The target was a small DNA-binding protein. The site addressed by the binder, an antibody Fv, spanned the faces of several helices, a short connecting loop and the C-terminal end.

Target sequence: MTSTEENIIERYGALLTLPQVAELLHRSPEGLRVTLTRDNDVSRKLLPARIKIGRRVLFKTAAVARLFAE

Starting Fv: VH: QVHLVQSGAEVKEPGSSVTVSCKASGGTYKNLTISWVRQAPGQGLEWMGGILAFFNLPTSAQRFQGRVTFTADESTTTVYMDLSSLRSDDTAVYYCARLELIFSSFSPGSAYRTIWSWGQGTLVTVSS VL: EIVMTQSPATLSLSSGERATLSCRASRSVRSRLAWYQQKPGQAPRLLIYDATTRATGFSARFAGSGSGTEFTLTISSLQSEDSAIYYCQQSFEPNAYTFGQGTKVEIK

This is the structural model for those sequences.
């Protein structure tokens, strides 16, 4: 049985888009975008994983996967 | 092997509130994602919403917004559904169900959650 | 919201016959479709997920097919223990899961 963390790392590249993170969190992309503008449990866990590459905002796959670690 | 055990049956007056608990065992709080589904007598299944417990991230179906609240308690690995302003047509069996993250074989770079395993159900009767 | 419509409402067949249950979505849910079996007095039980993948504990007699808006559950040789109500459910919208109204399968 492969853990959720291992599955995320295996199935995605090094970086996640906001829509991909939204799917992992059972959210629409719009819903997640709004959530991330506020100080809450979700934003406190996810913003450390966020990076900018040029104008693109992405999330480090390994950091997001770690949130599902056992 | 996540087992869900729900609180016992309730009889309620119209206009009151009910809280149904759903205790999870055999899994971890970090991966605890619970949906709630109800079934009125002789009727089909109706999704009410749910919660990603670790993220404290609830979702309510539109028809229940303003009436239903989902919360979680990490220390007991328990999720709660609170339904307020009860009416006689809220009489139903209320199920909690664990969601599983599915990595679709048709879209390997895509994931979603579906209802995987169910609690035993809790009958809530609202007297008319 | 995505409306799930099942047909027929009731399917009454003899043991050993093939049952075919239909589920239609009001718009595409891709493969994000599950089937549940519910016997009287019991909680529903996951039967098929991701449109075609059978859950552990169900015989190969059960097969799911379809994608997009049209889905089928087939039971190739009905057994007495298959008497139940079967529900389809879409997981395409994470904030708005919906179920079909169910198909009751009866064994004579």
């Amino acid at each position: 049985m492969t853990s959720t963390e291992e599955n995320i790392i295996e199935r995605y590249g090094a970086l996640l888009t906001l829509p991909q993170v939204a799917e992992l969190l059972h959210r629409s992309p719009e819903g997640l975008r709004v959530t991330l503008t506020r100080d809450n449990d979700v934003s406190r866990k996810l913003l450390p994983a966020r990076i900018k590459i040029g104008r693109r905002v992405l999330f480090k796959t390994a950091a997001v996967a770690r949130l599902f670690a056992e | 092997q996540v087992h869900l055990v729900q609180s016992g049956a309730e009889v309620k007056e119209p206009g009151s509130s009910v809280t149904v608990s759903c205790k999870a065992s055999g899994g971890t709080y970090k991966n605890l994602t619970i949906s709630w589904v109800r079934q009125a007598p002789g009727q089909g299944l109706e999704w009410m919403g749910g919660i990603l417990a670790f993220f404290n991230l609830p979702t309510s179906a539109q028809r229940f917004q303003g009436r239903v609240t989902f919360t979680a308690d990490e220390s007991t690995t328990t999720v709660y559904m609170d339904l307020s302003s009860l009416r006689s047509d809220d009489t139903a069996v209320y199920y909690c169900a664990r969601l599983e993250l599915i990595f679709s074989s048709f879209s390997p770079g895509s994931a979603y959650r579906t209802i995987w395993s169910w609690g035993q159900g809790t009958l809530v009767t609202v007297s008319s | 919201e995505i409306v799930m419509t099942q047909s027929p409402a009731t399917l009454s067949l003899s043991s050993g016959e093939r049952a075919t249950l239909s589920c239609r979505a009001s718009r595409s849910v891709r493969s994000r479709l599950a089937w549940y079996q519910q016997k009287p007095g019991q909680a529903p039980r996951l039967l098929i997920y991701d449109a075609t993948t059978r859950a552990t504990g169900f015989s190969a007699r059960f097969a799911g097919s379809g994608s997009g808006t049209e889905f089928t559950l087939t039971i190739s040789s009905l057994q007495s223990e298959d008497s139940a109500i079967y529900y389809c459910q879409q997981s395409f919208e994470p904030n708005a899961y919906t179920f079909g109204q169910g198909t009751k399968v009866e064994i004579k």

Residues are numbered sequentially along each chain, not by an antibody scheme. All structures and binding outcomes here were computer predictions rather than measurements. Each mutant was made from, and compared with, the best design up to that point, called the template.

The first mutant combined heavy-chain Lys30 to Gly, Thr59 to Leu and Phe103 to Tyr, and the predicted call was reduced binding. In the template, heavy-chain Lys30 only grazed the target, Thr59 hydrogen-bonded to target Arg27, and Phe103 lay against target Asn7, Ile8, Arg11 and Tyr12. Leucine lacks the hydroxyl for that bond, and tyrosine adds a polar group to a packed ring. Either could have hurt, but the mutant had no reliable pose in which to check.

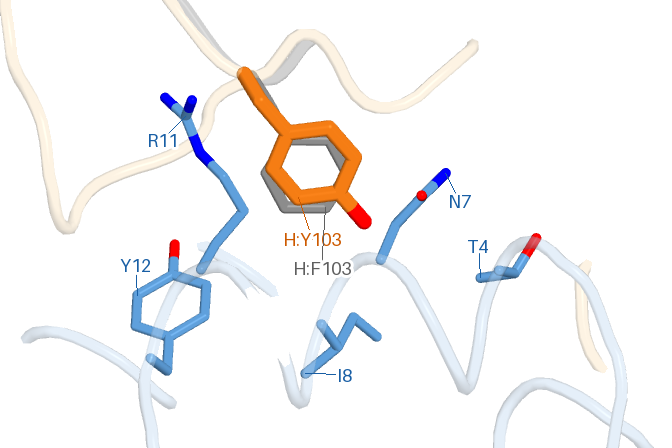
Heavy-chain Phe103 to Tyr, with the old side chain in gray, the new one in orange, and target Asn7, Ile8, Arg11 and Tyr12 in blue. These views use one predicted model apiece and draw its polar contacts as dashes; a bond that most other predictions lack is treated as absent in the text.

According to the prediction, heavy-chain Leu99 to Ser made the binder about as good at holding the target as before. The CDR-H3 leucine had rested on target His26, whereas serine found no stable partner. Contacts from heavy-chain Leu52 to target His26 and light-chain Pro94 to target Arg27 also lapsed. This packing apparently contributed little, and the template stayed.

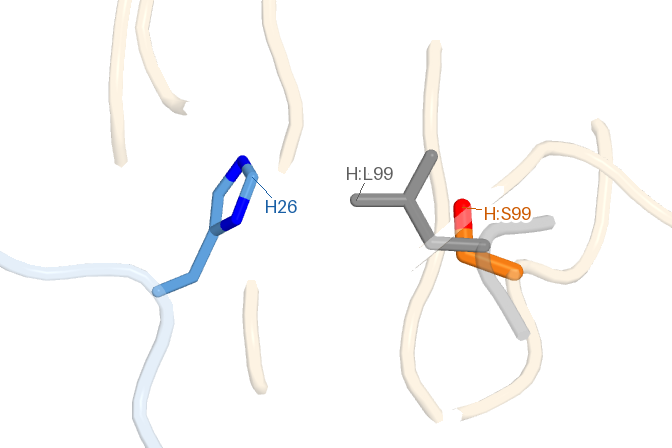
Heavy-chain Leu99 to Ser beside target His26.

The mutant with heavy-chain Leu101 to Glu and Pro108 to Lys was one to drop, predicted to bind worse. Within CDR-H3, Leu101 had covered target Leu24, while Pro108 only brushed target Arg11. Burying a carboxylate against a leucine would plausibly be costly, but the new pose was uncertain and neither replacement was tested alone.

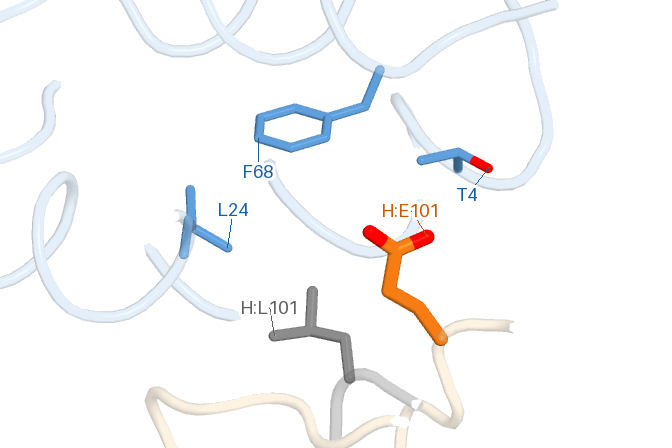
Heavy-chain Leu101 to Glu near target Thr4, Leu24 and Phe68.

Predicted affinity after heavy-chain Leu52 to Ile, Phe55 to Asn and Phe103 to Asn was reduced. In CDR-H2, Leu52 had touched target Leu25 and His26, and Phe55 had nestled among target Leu25, Lys45, Leu67 and Phe68. Heavy-chain Phe103 had covered part of the target's N-terminal helix. Trading both rings for small amides probably gave up hydrophobic burial, though the mutant could not be placed with confidence and no single replacement could be blamed.

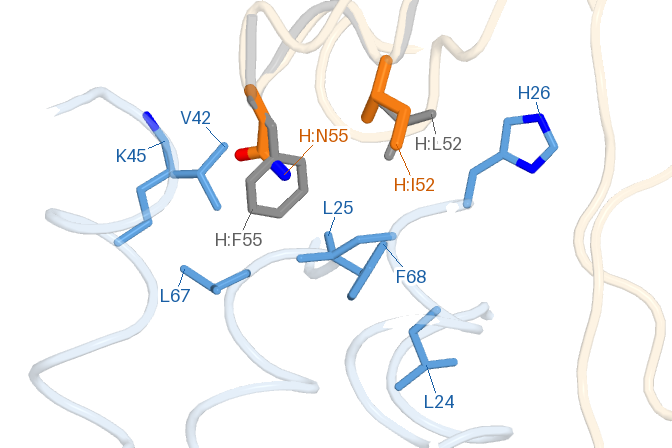
Heavy-chain Phe55 to Asn and Leu52 to Ile, overlaid on the template's pose, with target Leu25, His26, Lys45, Leu67 and Phe68.

The takeaway for heavy-chain Leu57 to Ile with light-chain Asn95 to Tyr and Tyr97 to Arg was that modelled binding deteriorated. Heavy-chain Leu57 had leaned on target Arg27 and Val42. In CDR-L3, Asn95 had skimmed the target loop from His26 to Ser28, and Tyr97 had met target His26. A new arginine near target Arg27 might have been repelled, but without a dependable structure the cause remained open.

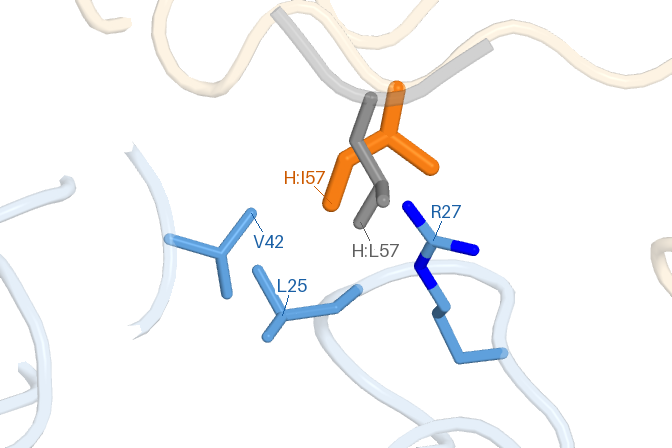
Heavy-chain Leu57 to Ile with target Leu25, Arg27 and Val42.

For heavy-chain Thr28 to Asn, binding was expected to be stronger than the template's, and this mutant became the template. The CDR-H1 threonine had sat against target Glu70. Asparagine kept that contact and added a hydrogen bond to the backbone of target Phe68, probably because its amide reaches farther than a threonine hydroxyl. Heavy-chain Asn31 switched its own bond from that backbone to target Thr4, and heavy-chain Lys30 settled against target Phe68. These gains seemingly outweighed the contacts that heavy-chain Leu52 and the light-chain Pro94 backbone lost with target His26.

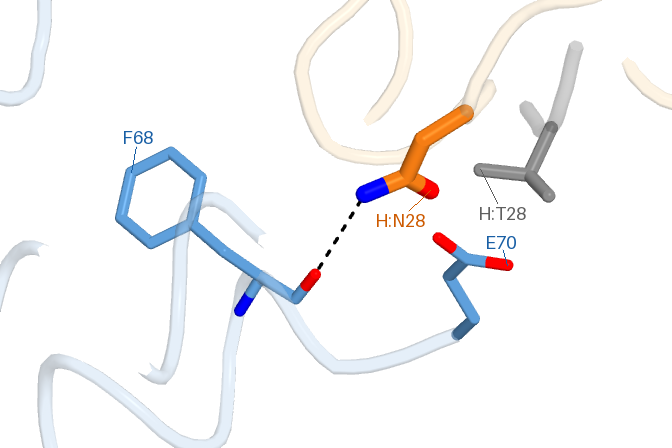
Heavy-chain Thr28 to Asn beside target Phe68 and Glu70.

For heavy-chain Arg113 to Leu, the predicted call was sharply reduced binding. This CDR-H3 arginine had hydrogen-bonded to the backbone of target Leu24 while lying against target His26. A leucine side chain cannot donate that bond, a likely reason for the loss, although no trustworthy pose emerged.

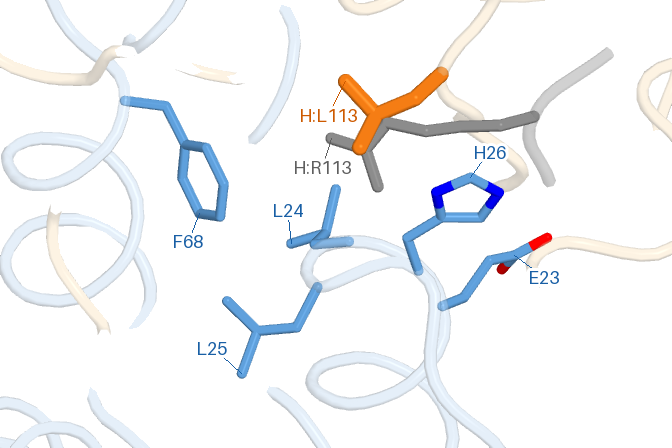
Heavy-chain Arg113 to Leu with target Glu23, Leu24, Leu25, His26 and Phe68.

According to the prediction, heavy-chain Asn31 to Asp with light-chain Tyr97 to Leu made the binder better at holding the target, and both were carried forward. The aspartate retained the asparagine's hydrogen bond to target Thr4 and its packing against target Thr4 and Phe68. The leucine made only glancing contact with target His26, where tyrosine had packed, and the light-chain Pro94 backbone regained its bond to that histidine. A smaller side chain may have let CDR-L3 settle, or aspartate may have been the better acceptor; the pair did not separate these effects.

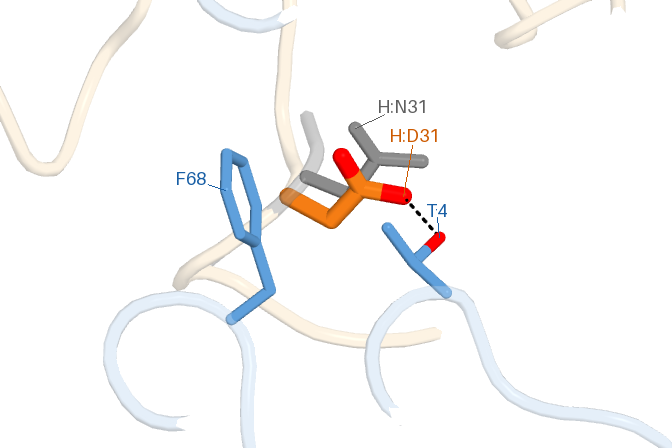
Heavy-chain Asn31 to Asp with target Thr4 and Phe68.

Heavy-chain Arg113 to Leu, repeated on the updated template, was a mutant to discard, with far worse predicted binding. The arginine had still engaged the target's Leu24 backbone and His26, and the leucine version again could not be positioned reliably. The intervening replacements had evidently not made it dispensable.

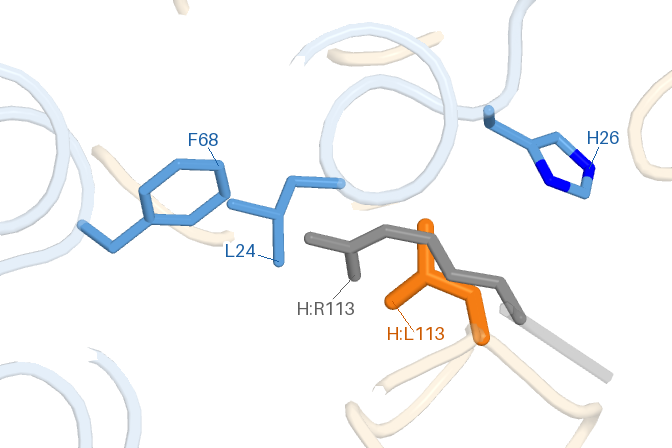
Heavy-chain Arg113 to Leu near target Leu24, His26 and Phe68.

Computed affinity after light-chain Asn95 to Glu was improved, and the replacement joined the template. Asparagine had scarcely reached the target loop. Glutamate lay along target Arg27, formed a salt bridge with it, and hydrogen-bonded to both the backbone and side chain of target Ser28. Its extra length and negative charge appeared well matched to a loop offering a positive charge and hydrogen-bond donors.

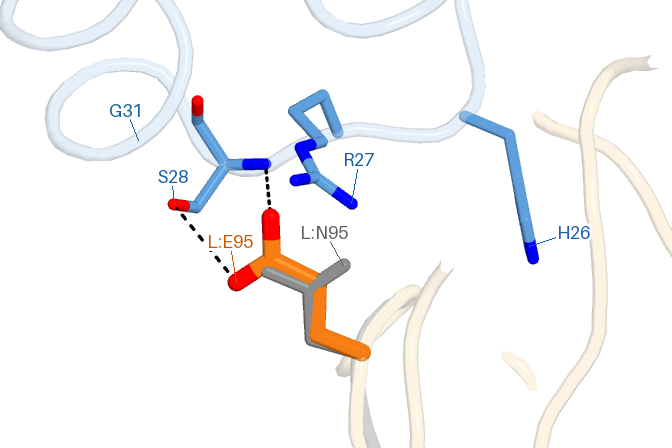
Light-chain Asn95 to Glu with target His26, Arg27, Ser28 and Gly31.

The takeaway for heavy-chain Pro58 to Asn was that predicted binding held roughly steady, so proline stayed. Both residues hydrogen-bonded to target Arg27 through their own backbone, which probably explained why the side chain mattered little.

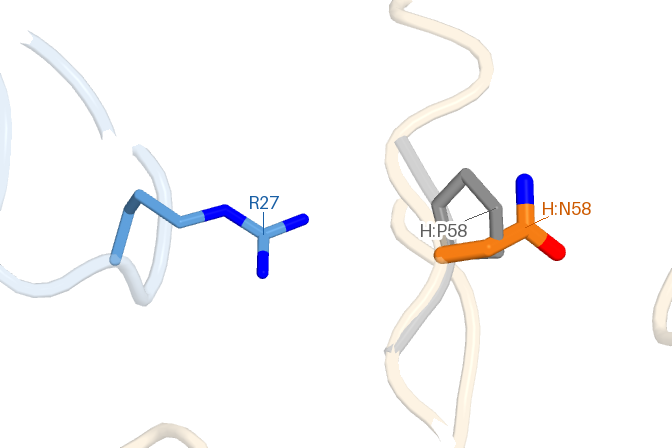
Heavy-chain Pro58 to Asn beside target Arg27.

With heavy-chain Arg113 to Asn, binding was expected to be much weaker than the template's. Asparagine still touched target His26 and even hydrogen-bonded to it, but the bond to the target Leu24 backbone was gone. Elsewhere, heavy-chain Phe103 gained packing with target Leu24 and heavy-chain Asp31 lost its packing with target Thr4. Together with the leucine mutants, this suggested that the position needed arginine's reach to the backbone, and perhaps its charge.

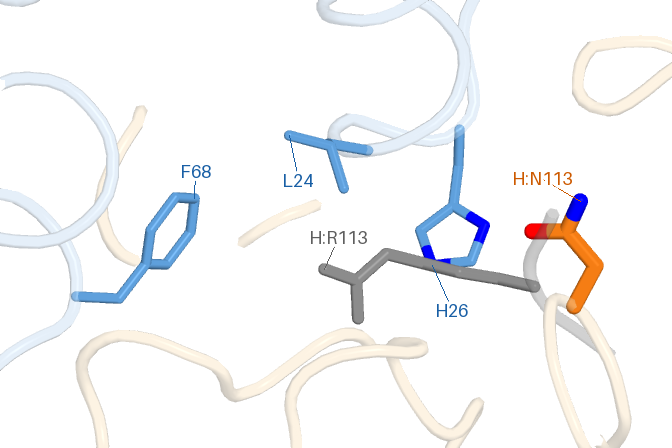
Heavy-chain Arg113 to Asn with target Leu24, His26 and Phe68.

Reverting heavy-chain Asn28 to Thr drew a prediction of greatly reduced binding. Threonine lost the bond to the target Phe68 backbone and only grazed that residue and target Glu70. Heavy-chain Asp31 also slipped off target Phe68, while heavy-chain Lys30 picked up target Glu70. The reversal supported the idea that asparagine anchored CDR-H1 to the target's C-terminal end.

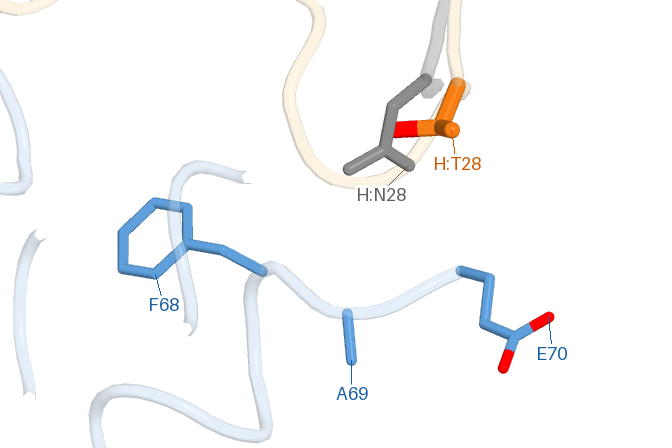
Heavy-chain Asn28 to Thr near target Phe68, Ala69 and Glu70.

According to the prediction, heavy-chain Leu52 to Lys, Ser110 to His and Arg113 to Lys made the binder far worse at holding the target. Heavy-chain Leu52 had rested on target Leu25, Ser110 had hydrogen-bonded to target Glu23, and Arg113 had held the target Leu24 backbone. No convincing pose was obtained. A charge on the hydrophobic patch, a bulkier group beside the glutamate or the missing guanidinium could each have contributed, so lysine's adequacy as a stand-in for arginine remained unresolved.

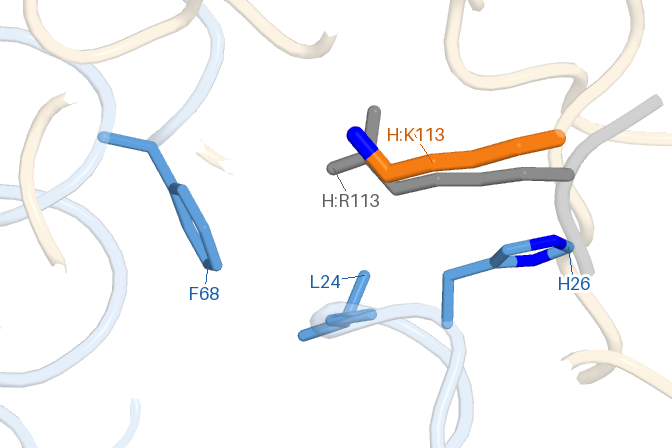
Heavy-chain Arg113 to Lys with target Leu24, His26 and Phe68.

The heavy-chain Phe55 to Leu mutant was dropped, its computed binding being much poorer. Leucine still met target Leu25 and Lys45 and touched target Val42, but it lacked the ring's contacts with target Leu67 and Phe68. Heavy-chain Phe54 shifted from target Lys45 to Leu67, and heavy-chain Asn56 left target Asp41. Hydrophobicity alone seemed insufficient without the size and shape to span this pocket.

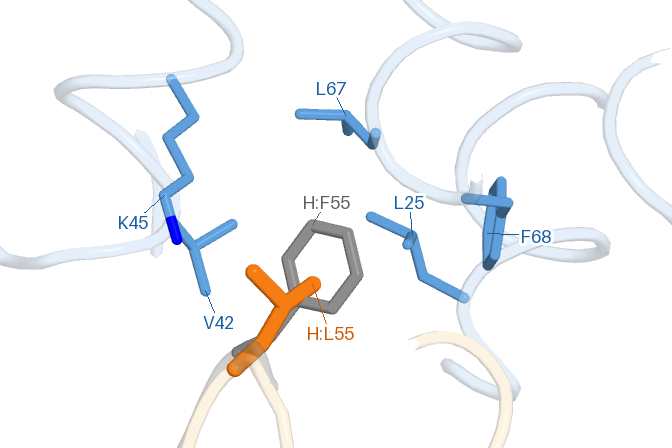
Heavy-chain Phe55 to Leu among target Leu25, Val42, Lys45, Leu67 and Phe68.

Modelled affinity after heavy-chain Lys30 to Arg, Thr33 to Val and Leu52 to Phe was improved, and all three entered the template. Arginine kept lysine's contact with target Phe68 and its bond to the target Ala69 backbone, adding another to the target Leu67 backbone. Valine rested on target His26 as threonine had. Phenylalanine extended leucine's coverage of target Leu25 to include target Phe68. The branched donor group and the larger hydrophobic face were both plausible contributors, but no replacement was isolated.

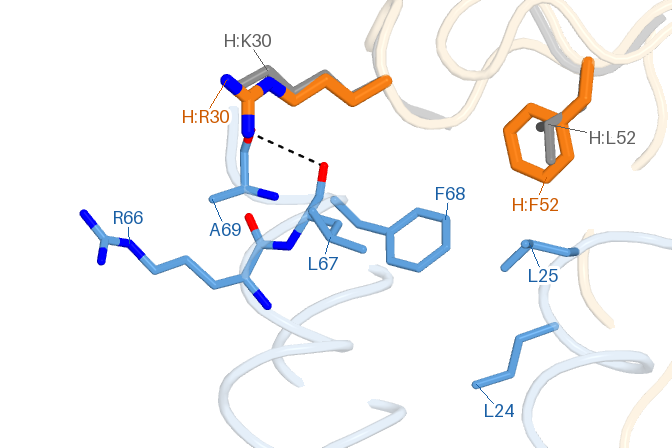
Heavy-chain Lys30 to Arg and Leu52 to Phe with target Leu25, Leu67, Phe68 and Ala69.

The takeaway for heavy-chain Phe55 to Tyr was that predicted binding deteriorated badly. Tyrosine stayed against target Val42 and Leu67 and hydrogen-bonded to the latter's backbone, but gave up target Leu25, Lys45 and Phe68. The heavy-chain Leu57 backbone gained a bond to target Arg27, while heavy-chain Asn56 lost target Asp41. Accommodating the hydroxyl probably displaced the ring, at a cost the new bonds did not repay.

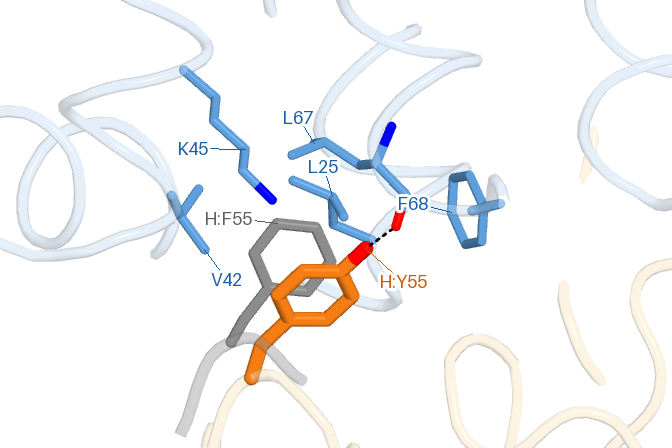
Heavy-chain Phe55 to Tyr among target Leu25, Val42, Lys45, Leu67 and Phe68.

For heavy-chain Phe55 to Val, Leu57 to Gln and Ser110 to Asn, binding was expected to be far weaker than the template's. Valine reached only target Val42 and Lys45, glutamine preserved leucine's contacts with target Arg27 and Val42, and asparagine lost serine's bond to target Glu23. Heavy-chain Asn56 again parted from target Asp41. An underfilled pocket would fit the earlier Phe55 to Leu result, although the other replacements may have added to the loss.

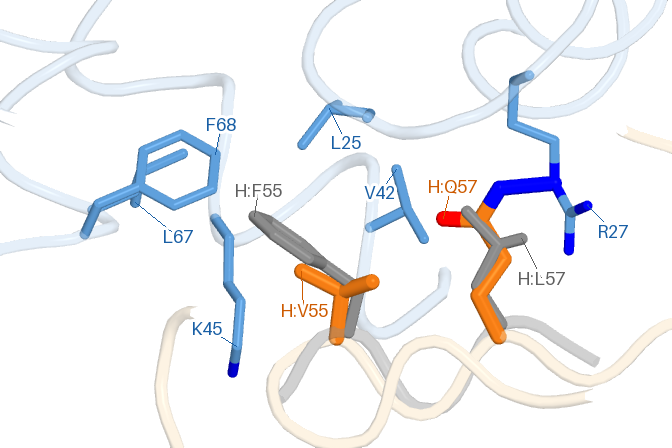
Heavy-chain Phe55 to Val and Leu57 to Gln with target Leu25, Arg27, Val42, Lys45, Leu67 and Phe68.

The best design overall carried heavy-chain Thr28 to Asn, Lys30 to Arg, Asn31 to Asp, Thr33 to Val and Leu52 to Phe, with light-chain Asn95 to Glu and Tyr97 to Leu. It was predicted to bind far better than the starting Fv, through a confidently modelled interface.

Final Fv: VH: QVHLVQSGAEVKEPGSSVTVSCKASGGNYRDLVISWVRQAPGQGLEWMGGIFAFFNLPTSAQRFQGRVTFTADESTTTVYMDLSSLRSDDTAVYYCARLELIFSSFSPGSAYRTIWSWGQGTLVTVSS VL: EIVMTQSPATLSLSSGERATLSCRASRSVRSRLAWYQQKPGQAPRLLIYDATTRATGFSARFAGSGSGTEFTLTISSLQSEDSAIYYCQQSFEPEALTFGQGTKVEIK

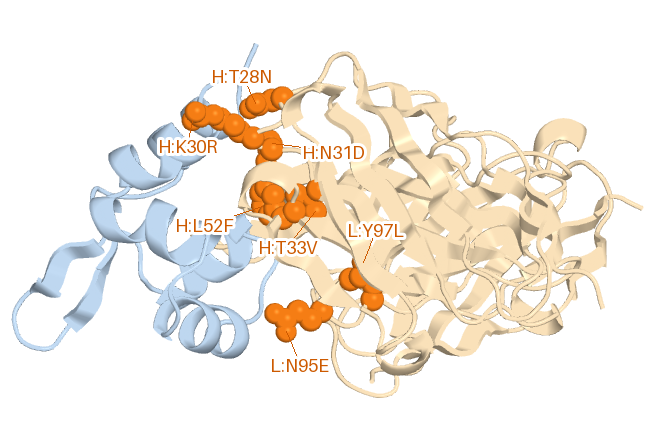
The whole final complex, with the target in pale blue, the binder in pale orange and side chains that differ from the start as orange spheres.

Against this target, the predictions favored a closely fitted hydrophobic center surrounded by specific polar contacts. The clearest preferences were phenylalanine at heavy-chain 55 for the pocket of target Leu25, Val42, Lys45, Leu67 and Phe68; arginine at heavy-chain 113 for the target Leu24 backbone; asparagine at heavy-chain 28 for the target Phe68 backbone; and glutamate at light-chain 95 for target Arg27 and Ser28. Support for heavy-chain Arg30, Asp31 and Phe52, and for keeping heavy-chain Leu101, Phe103 and Ser110, came only from combined replacements. Heavy-chain 58 and 99 each tolerated the one replacement tried. The predictions disfavored shrinking heavy-chain Phe55 or giving it a hydroxyl, substituting shorter side chains for those that reached the target backbone and, less certainly, placing charges against target Leu24 or Leu25.